# Nanobody design against a Coriobacteriales HIT domain protein

The target was a HIT (histidine triad) domain-containing protein from Coriobacteriales, possibly a single domain of it.

Target sequence: MSGTEPVIWSDENFEIRLPNRPHVDRDDGGHLVVYPKRDVSFRSELPVQEAQALAVLLQALEEAYLFAMRARGLDMVWLNIQDNGNWSLLTDKPRHFHVHLYGRCRTEHGQTPGQALVFPDPHSAIYDEKKQLDEGDIAAIIDRLEANIQKLASQEHGQPYPLR

Starting nanobody: QVQLQESGGGLVQAGGSLRLSCAAAGRTDGIVSMGWFRQAPGKEREFVGTMLWPGGNTYYADSVKGRFIISRDNAKNTVYLQMNSLKPEDTAVYYCAAVAFDKEENRYKRYWGQGTQVTVSS

Co-folded model of the target and the binder:
Amino acid sequence: MSGTEPVIWSDENFEIRLPNRPHVDRDDGGHLVVYPKRDVSFRSELPVQEAQALAVLLQALEEAYLFAMRARGLDMVWLNIQDNGNWSLLTDKPRHFHVHLYGRCRTEHGQTPGQALVFPDPHSAIYDEKKQLDEGDIAAIIDRLEANIQKLASQEHGQPYPLR
Amino acid sequence: QVQLQESGGGLVQAGGSLRLSCAAAGRTDGIVSMGWFRQAPGKEREFVGTMLWPGGNTYYADSVKGRFIISRDNAKNTVYLQMNSLKPEDTAVYYCAAVAFDKEENRYKRYWGQGTQVTVSS
């Protein structure tokens, strides 16, 4: 029970989860993960409608995350949105497709600013020291995300595509 | 698990002021934010402002910044929306909204009030 990652938001297709062991420290920009509810190993196994819904969700979440964390005082300059399926080479357990969002700050300390994110072995103790996004961060992100989703939904005309 | 009750809506002349209240009841120990959305007829529900419960930081939509002020009464689990310099475009149903962490489900949840009508006459 306590080992499961909290869900901060969900719809019929996806959950956004707060990693218990974030890869990026909260003060460097933090870390969120989007999981499809469908049990798939690769993005290409998603039905087209869900792949399109994921793209729209990531658009809405990116803006919300940047807005919220800037409003909370971080010099957030980017979000790296990536999947790390290559880590399956390091474990025997089956992998489920999921998407990481990593904040990037100009003054980040755990990474070299402007360079590719470098994550050592997922079992490394360096992740035990990383702080999660806090309750205020999460609340601000959720409030902005829900506003973004309502705005995007009102602009669609019967198709699951984003604006235009 | 969280019940929200708005009060204080009504009719007011442009340039006037109105104060909305929202009381939270039920399992309130997990609340992390309380705030306000609004919905005008024929439009999408839009964000107005929120107060983060730890620390009391507030955030507002650009359209209301400087005119609307969110405050709280911690003893009553109540958030207020002071609306000043009201304009006809502020006419809407105002919804109290809360985000709370549910420990049993390990999940953040959104809760809504029933809404209170604010009408700003020219």

The site combined a helical face, running from Glu135 to Ser154 and flanked by Ala71 and Arg72, with an N-terminal loop and strand around Pro6, Val7 and Ile8. Residues are numbered sequentially along each chain, not by an antibody scheme. All structures and binding outcomes were computed, and none was measured. Each round was made from, and compared with, the best design so far, called the working design.

Round 1. After the binder substitutions Val32 to Phe, Thr50 to Arg and Leu52 to Phe, predicted affinity was far lower. In CDR1, Val32 had rested on target Glu135 and Ala139. In CDR2, Thr50 had hydrogen-bonded to Asp143, and Leu52 had covered Arg72, Gly136, Ala139 and Ala140. The variant could not be placed reliably. Three larger side chains may have crowded the helix, but none could be blamed individually.

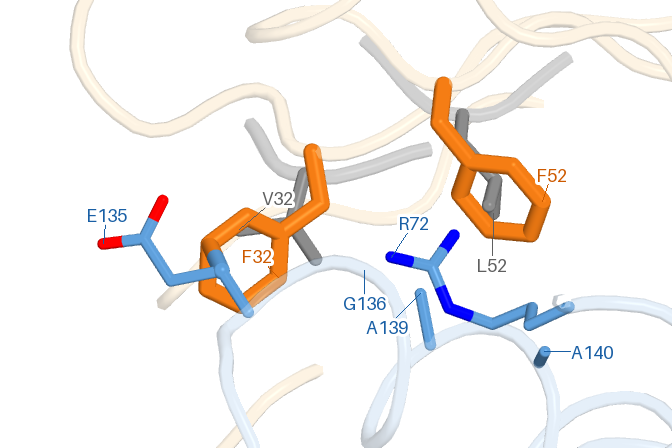
Leu52 to Phe and Val32 to Phe near target Arg72, Glu135, Gly136, Ala139 and Ala140, with old side chains gray, new ones orange and target residues blue. Each close-up shows one of several predicted models, with close polar atoms joined by dashes; the description keeps to bonds found in a majority of the models.

Round 2. The CDR3 substitution Tyr108 to Lys heavily underperformed the working design in predicted binding. Tyr108 had made a backbone hydrogen bond with target Val7 and lain against Ile8, Ile138 and Ile142. No dependable complex emerged with lysine, whose charge probably suited this hydrophobic patch poorly.

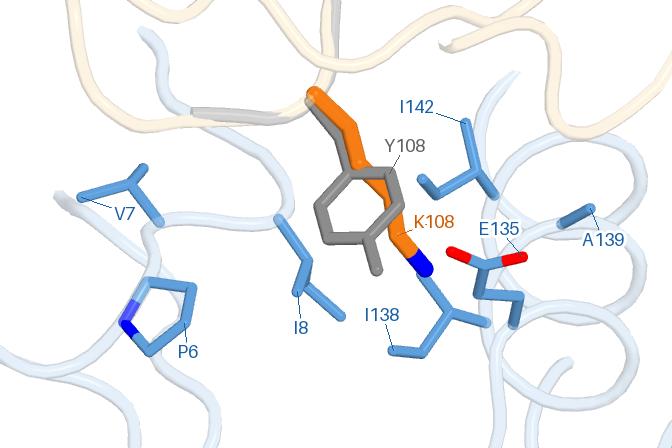
Tyr108 to Lys, overlaid on the earlier pose, near target Val7, Ile8, Ile138 and Ile142.

Round 3. Leu52 to Ile seemed to leave predicted affinity higher. Isoleucine kept the contacts with target Gly136, Ala139 and Ala140 and gave up the one with Arg72. Branching closer to the backbone may have fitted this flat stretch of helix better. Ile52 entered the working design.

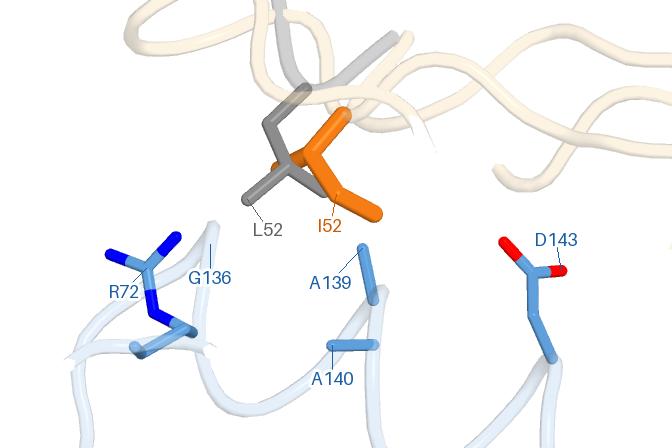
Leu52 to Ile near target Arg72, Gly136, Ala139 and Ala140.

Round 4. With Arg110 to Tyr in CDR3, the modelled interaction was severely undermined. Arg110 had formed salt bridges with target Asp143 and Glu146. A neutral ring cannot replace that charge pairing, which may explain why the variant had no reliable binding position.

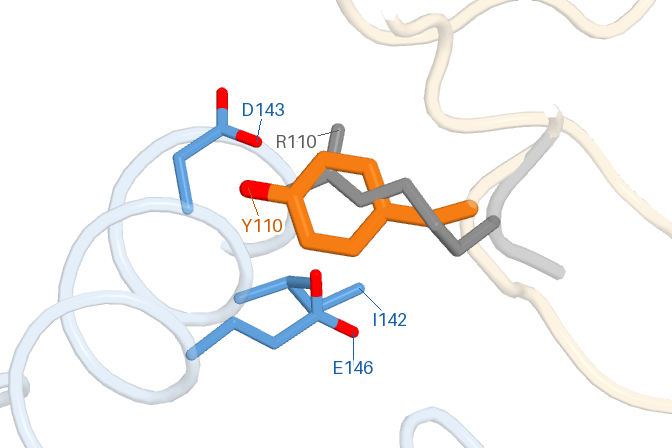
Arg110 to Tyr, overlaid on the earlier pose, near target Ile142, Asp143 and Glu146.

Round 5. Against the working design, Ser33 to Arg in CDR1 was predicted to lose badly on binding. Ser33 had been hydrogen-bonding to target Asp143. Arginine can in principle pair with aspartate, but no convincing complex was found, suggesting too little room for so long a side chain.

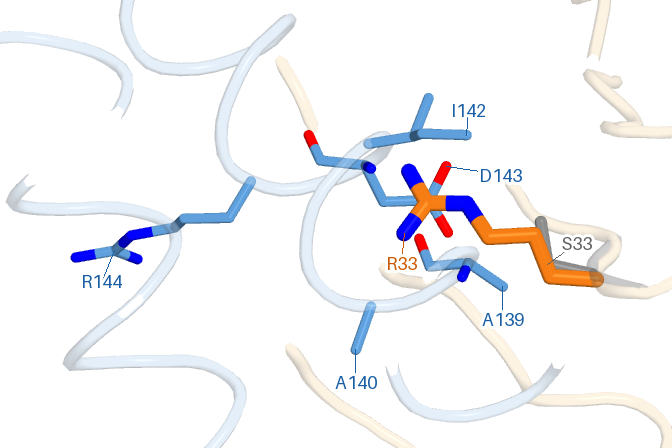
Ser33 to Arg, overlaid on the earlier pose, near target Ala139, Asp143 and Arg144.

Round 6. The Ser33 to Leu variant lost much of its predicted affinity. Leucine lacks the hydroxyl that had bonded to target Asp143, and the binder's placement again became uncertain. With both a charged and a hydrophobic replacement faring badly, the position appeared to need a small polar residue.

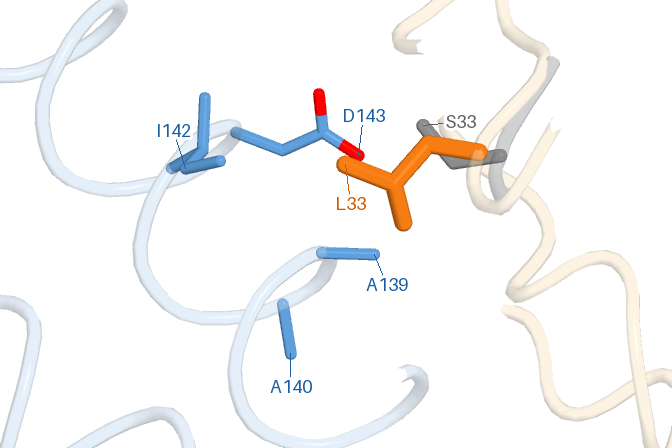
Ser33 to Leu, overlaid on the earlier pose, near target Ala139, Ile142 and Asp143.

Round 7. After Lys109 to Tyr in CDR3, computed affinity was lower. Neither residue touched the target consistently. Elsewhere, binder Val32 lost its contact with Ala139, Ser33 its hydrogen bond to Asp143, and framework Phe47 its contact with Ala147. The effect was presumably indirect, perhaps a shift in how the binder sat.

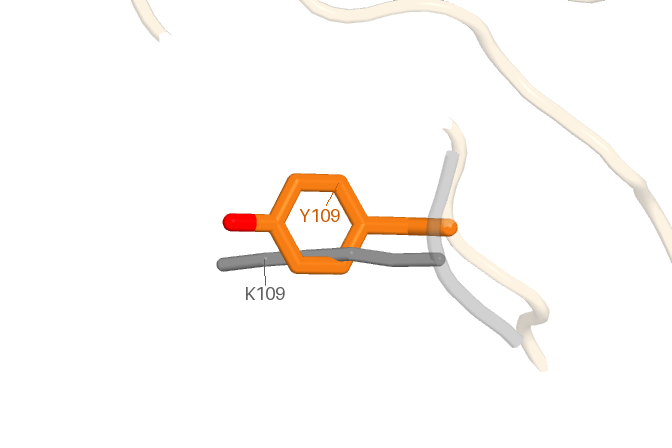
Lys109 to Tyr, with no target residue close enough to be drawn.

Round 8. Asn106 to Asp in CDR3 fell far short of the working design in predicted binding. Aspartate kept the contact with target Pro6 and the backbone hydrogen bond with Val7, and even added a hydrogen bond to Thr4. The contacts did not explain the loss, although a negative charge near target Glu5 may have been unfavorable.

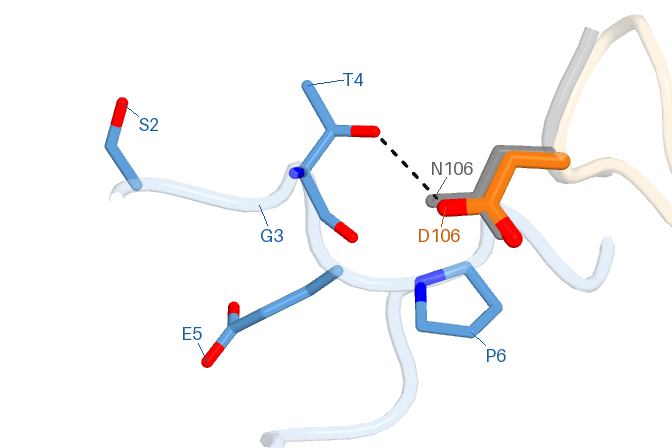
Asn106 to Asp near target Thr4, Glu5 and Pro6.

Round 9. Ile52 to Met appeared to leave modelled affinity far lower. Methionine touched the same target residues, Gly136, Ala139 and Ala140, but binder Ser33 lost its hydrogen bond to Asp143. The longer, more flexible side chain may have disturbed the close fit around that aspartate.

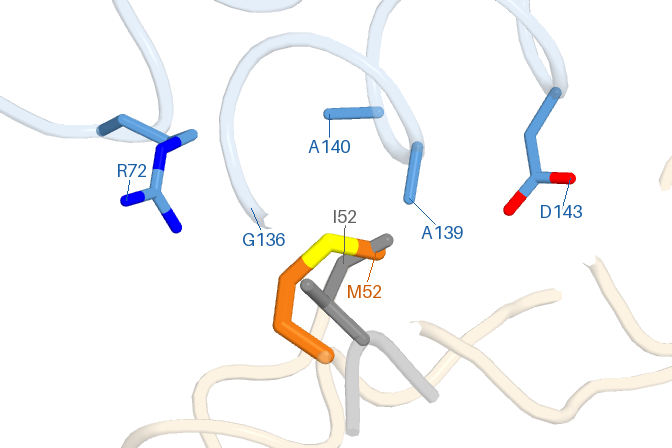
Ile52 to Met near target Gly136, Ala139, Ala140 and Asp143.

Round 10. With Tyr108 to Ser, the predicted interaction was greatly weakened, and the binder had no well-defined position. Serine is too small to cover target Ile8, Ile138 and Ile142 as the ring had. Lysine and serine both have the backbone groups needed to bond with Val7, so the missing ring was the likelier cause in both cases.

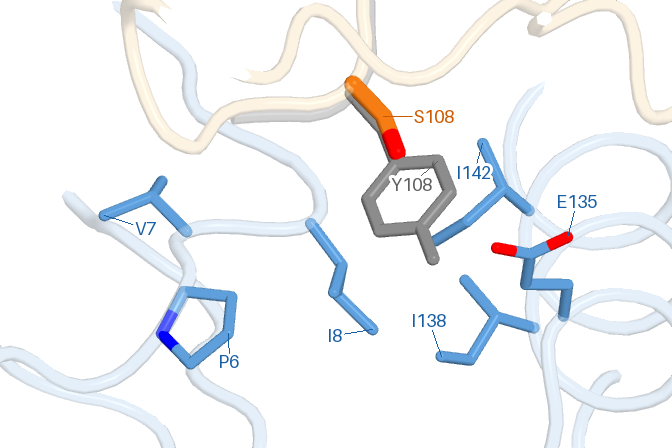
Tyr108 to Ser near target Val7, Ile8, Ile138 and Ile142.

Round 11. Against the working design, Thr50 to Tyr was expected to lose on binding. Tyrosine still touched target Asp143 and newly reached Ala140, hydrogen-bonding to its backbone. However, threonine's hydrogen bond to Asp143 was gone, and the new contacts apparently did not make up for it.

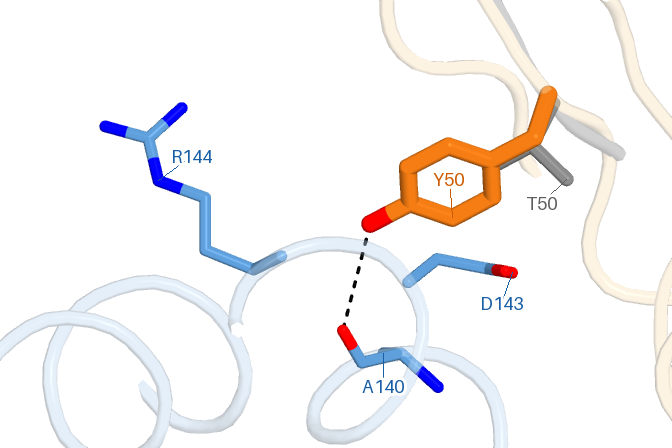
Thr50 to Tyr near target Ala140, Asp143 and Arg144.

Round 12. The Asn106 to Val variant kept about the same predicted affinity. Valine preserved the backbone bond with target Val7 and the contact with Pro6, and also leaned on Thr4. The amide thus seemed dispensable, consistent with charge having been the problem with aspartate. The working design retained Asn106.

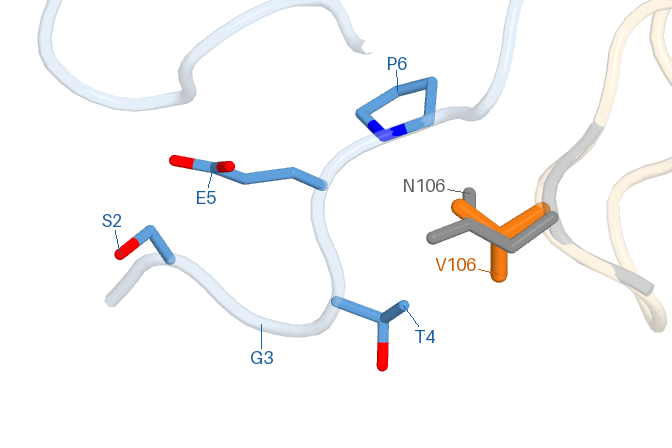
Asn106 to Val near target Thr4, Glu5 and Pro6.

Round 13. After Asn106 to His, Arg107 to Thr and Arg110 to Gln together, predicted affinity was far lower. Asn106 had sat against target Pro6 and Val7, Arg107 had touched Val7 and paired with Glu15, and Arg110 had paired with Asp143 and Glu146. No trustworthy complex was obtained. Removing two positive charges from an acidic surface was a plausible cause, though the individual effects could not be separated.

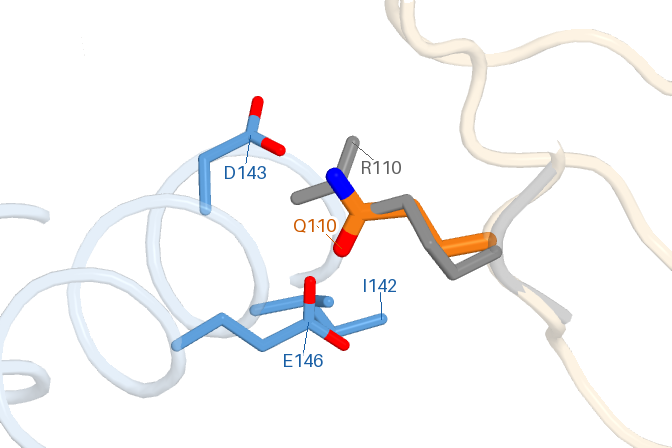
Arg110 to Gln, overlaid on the earlier pose, near target Ile142, Asp143 and Glu146.

Round 14. Phe101 to Tyr in CDR3 roughly matched the working design in computed binding. Both rings only grazed target Pro6, so the added hydroxyl probably had little to engage. Phe101 was kept.

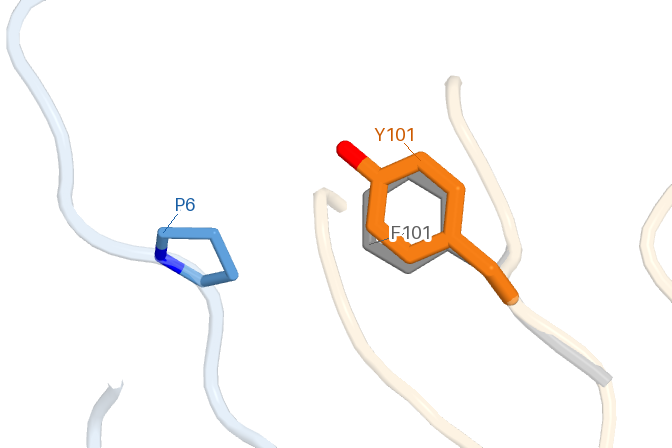
Phe101 to Tyr near target Pro6.

Round 15. Gly55 to Asp, Glu105 to Ala and Lys109 to Asn together seemed to leave predicted affinity higher. In CDR2, Gly55 had made no lasting contact, whereas Asp55 formed a salt bridge with target Arg72. CDR3 positions 105 and 109 had no consistent target contact before or after. The salt bridge was the most visible explanation, but no variant tested it alone. All three substitutions were carried forward.

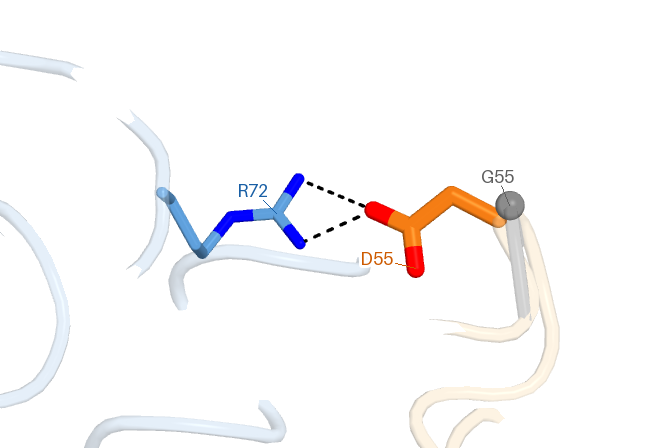
Gly55 to Asp near target Arg72.

Round 16. With Val99 to Leu in CDR3, the modelled interaction was reinforced. Valine had touched only target Ile142, while leucine also reached Ala139, probably filling more of the hydrophobic space along the helix. Binder Glu44 gained a contact with Ala153, and Tyr108 lost its contact with Ile142. Leu99 was adopted.

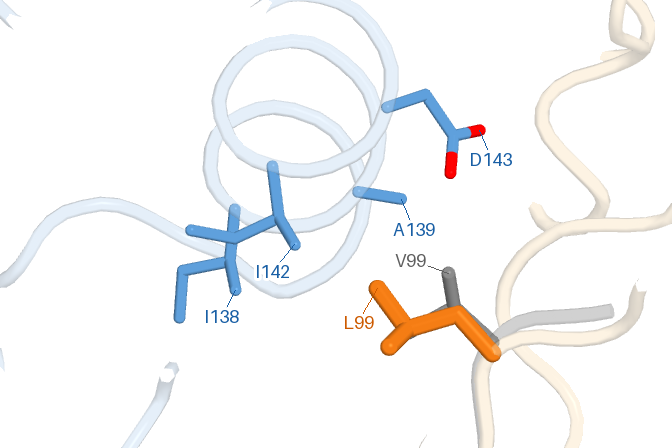
Val99 to Leu near target Ile138, Ala139, Ile142 and Asp143.

The best design overall carried Ile52, Asp55, Leu99, Ala105 and Asn109. It was predicted to bind far better than the starting nanobody, with a confidently modelled interface.

Final nanobody: QVQLQESGGGLVQAGGSLRLSCAAAGRTDGIVSMGWFRQAPGKEREFVGTMIWPDGNTYYADSVKGRFIISRDNAKNTVYLQMNSLKPEDTAVYYCAALAFDKEANRYNRYWGQGTQVTVSS

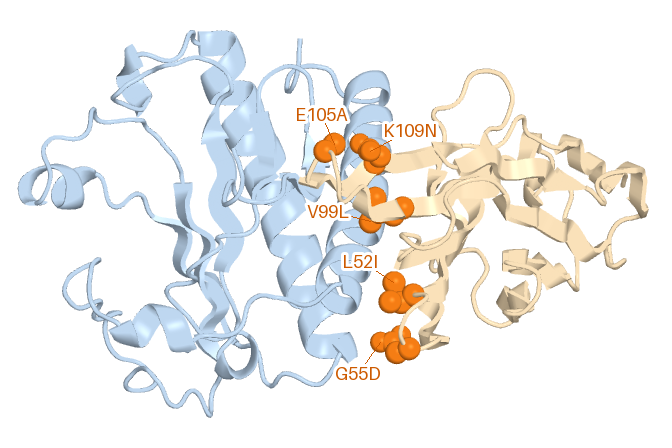
The final complex, with the target pale blue, the binder pale orange and the side chains that differ from the start as orange spheres.

The predictions favored a binder that surrounded target Asp143 with small hydroxyl side chains at positions 33 and 50, and used Arg110 to pair with both Asp143 and Glu146. On the neighboring flat surface of Gly136, Ala139 and Ala140, they preferred isoleucine at binder position 52 over leucine or methionine. Leucine at 99 suited target Ala139 and Ile142, and the ring of Tyr108 suited Ile8 and Ile138. Binder residues 106 and 108 held target Val7 through backbone hydrogen bonds, with either asparagine or valine acceptable at 106. Aspartate at 55, opposite target Arg72, was favored only as part of a combined change.

The predictions argued against bulky residues at binder positions 33 and 50, lysine or serine at 108, loss of the arginine at 110 and a negative charge at 106. They also disfavored tyrosine at 109, even though that position made no steady contact with the target.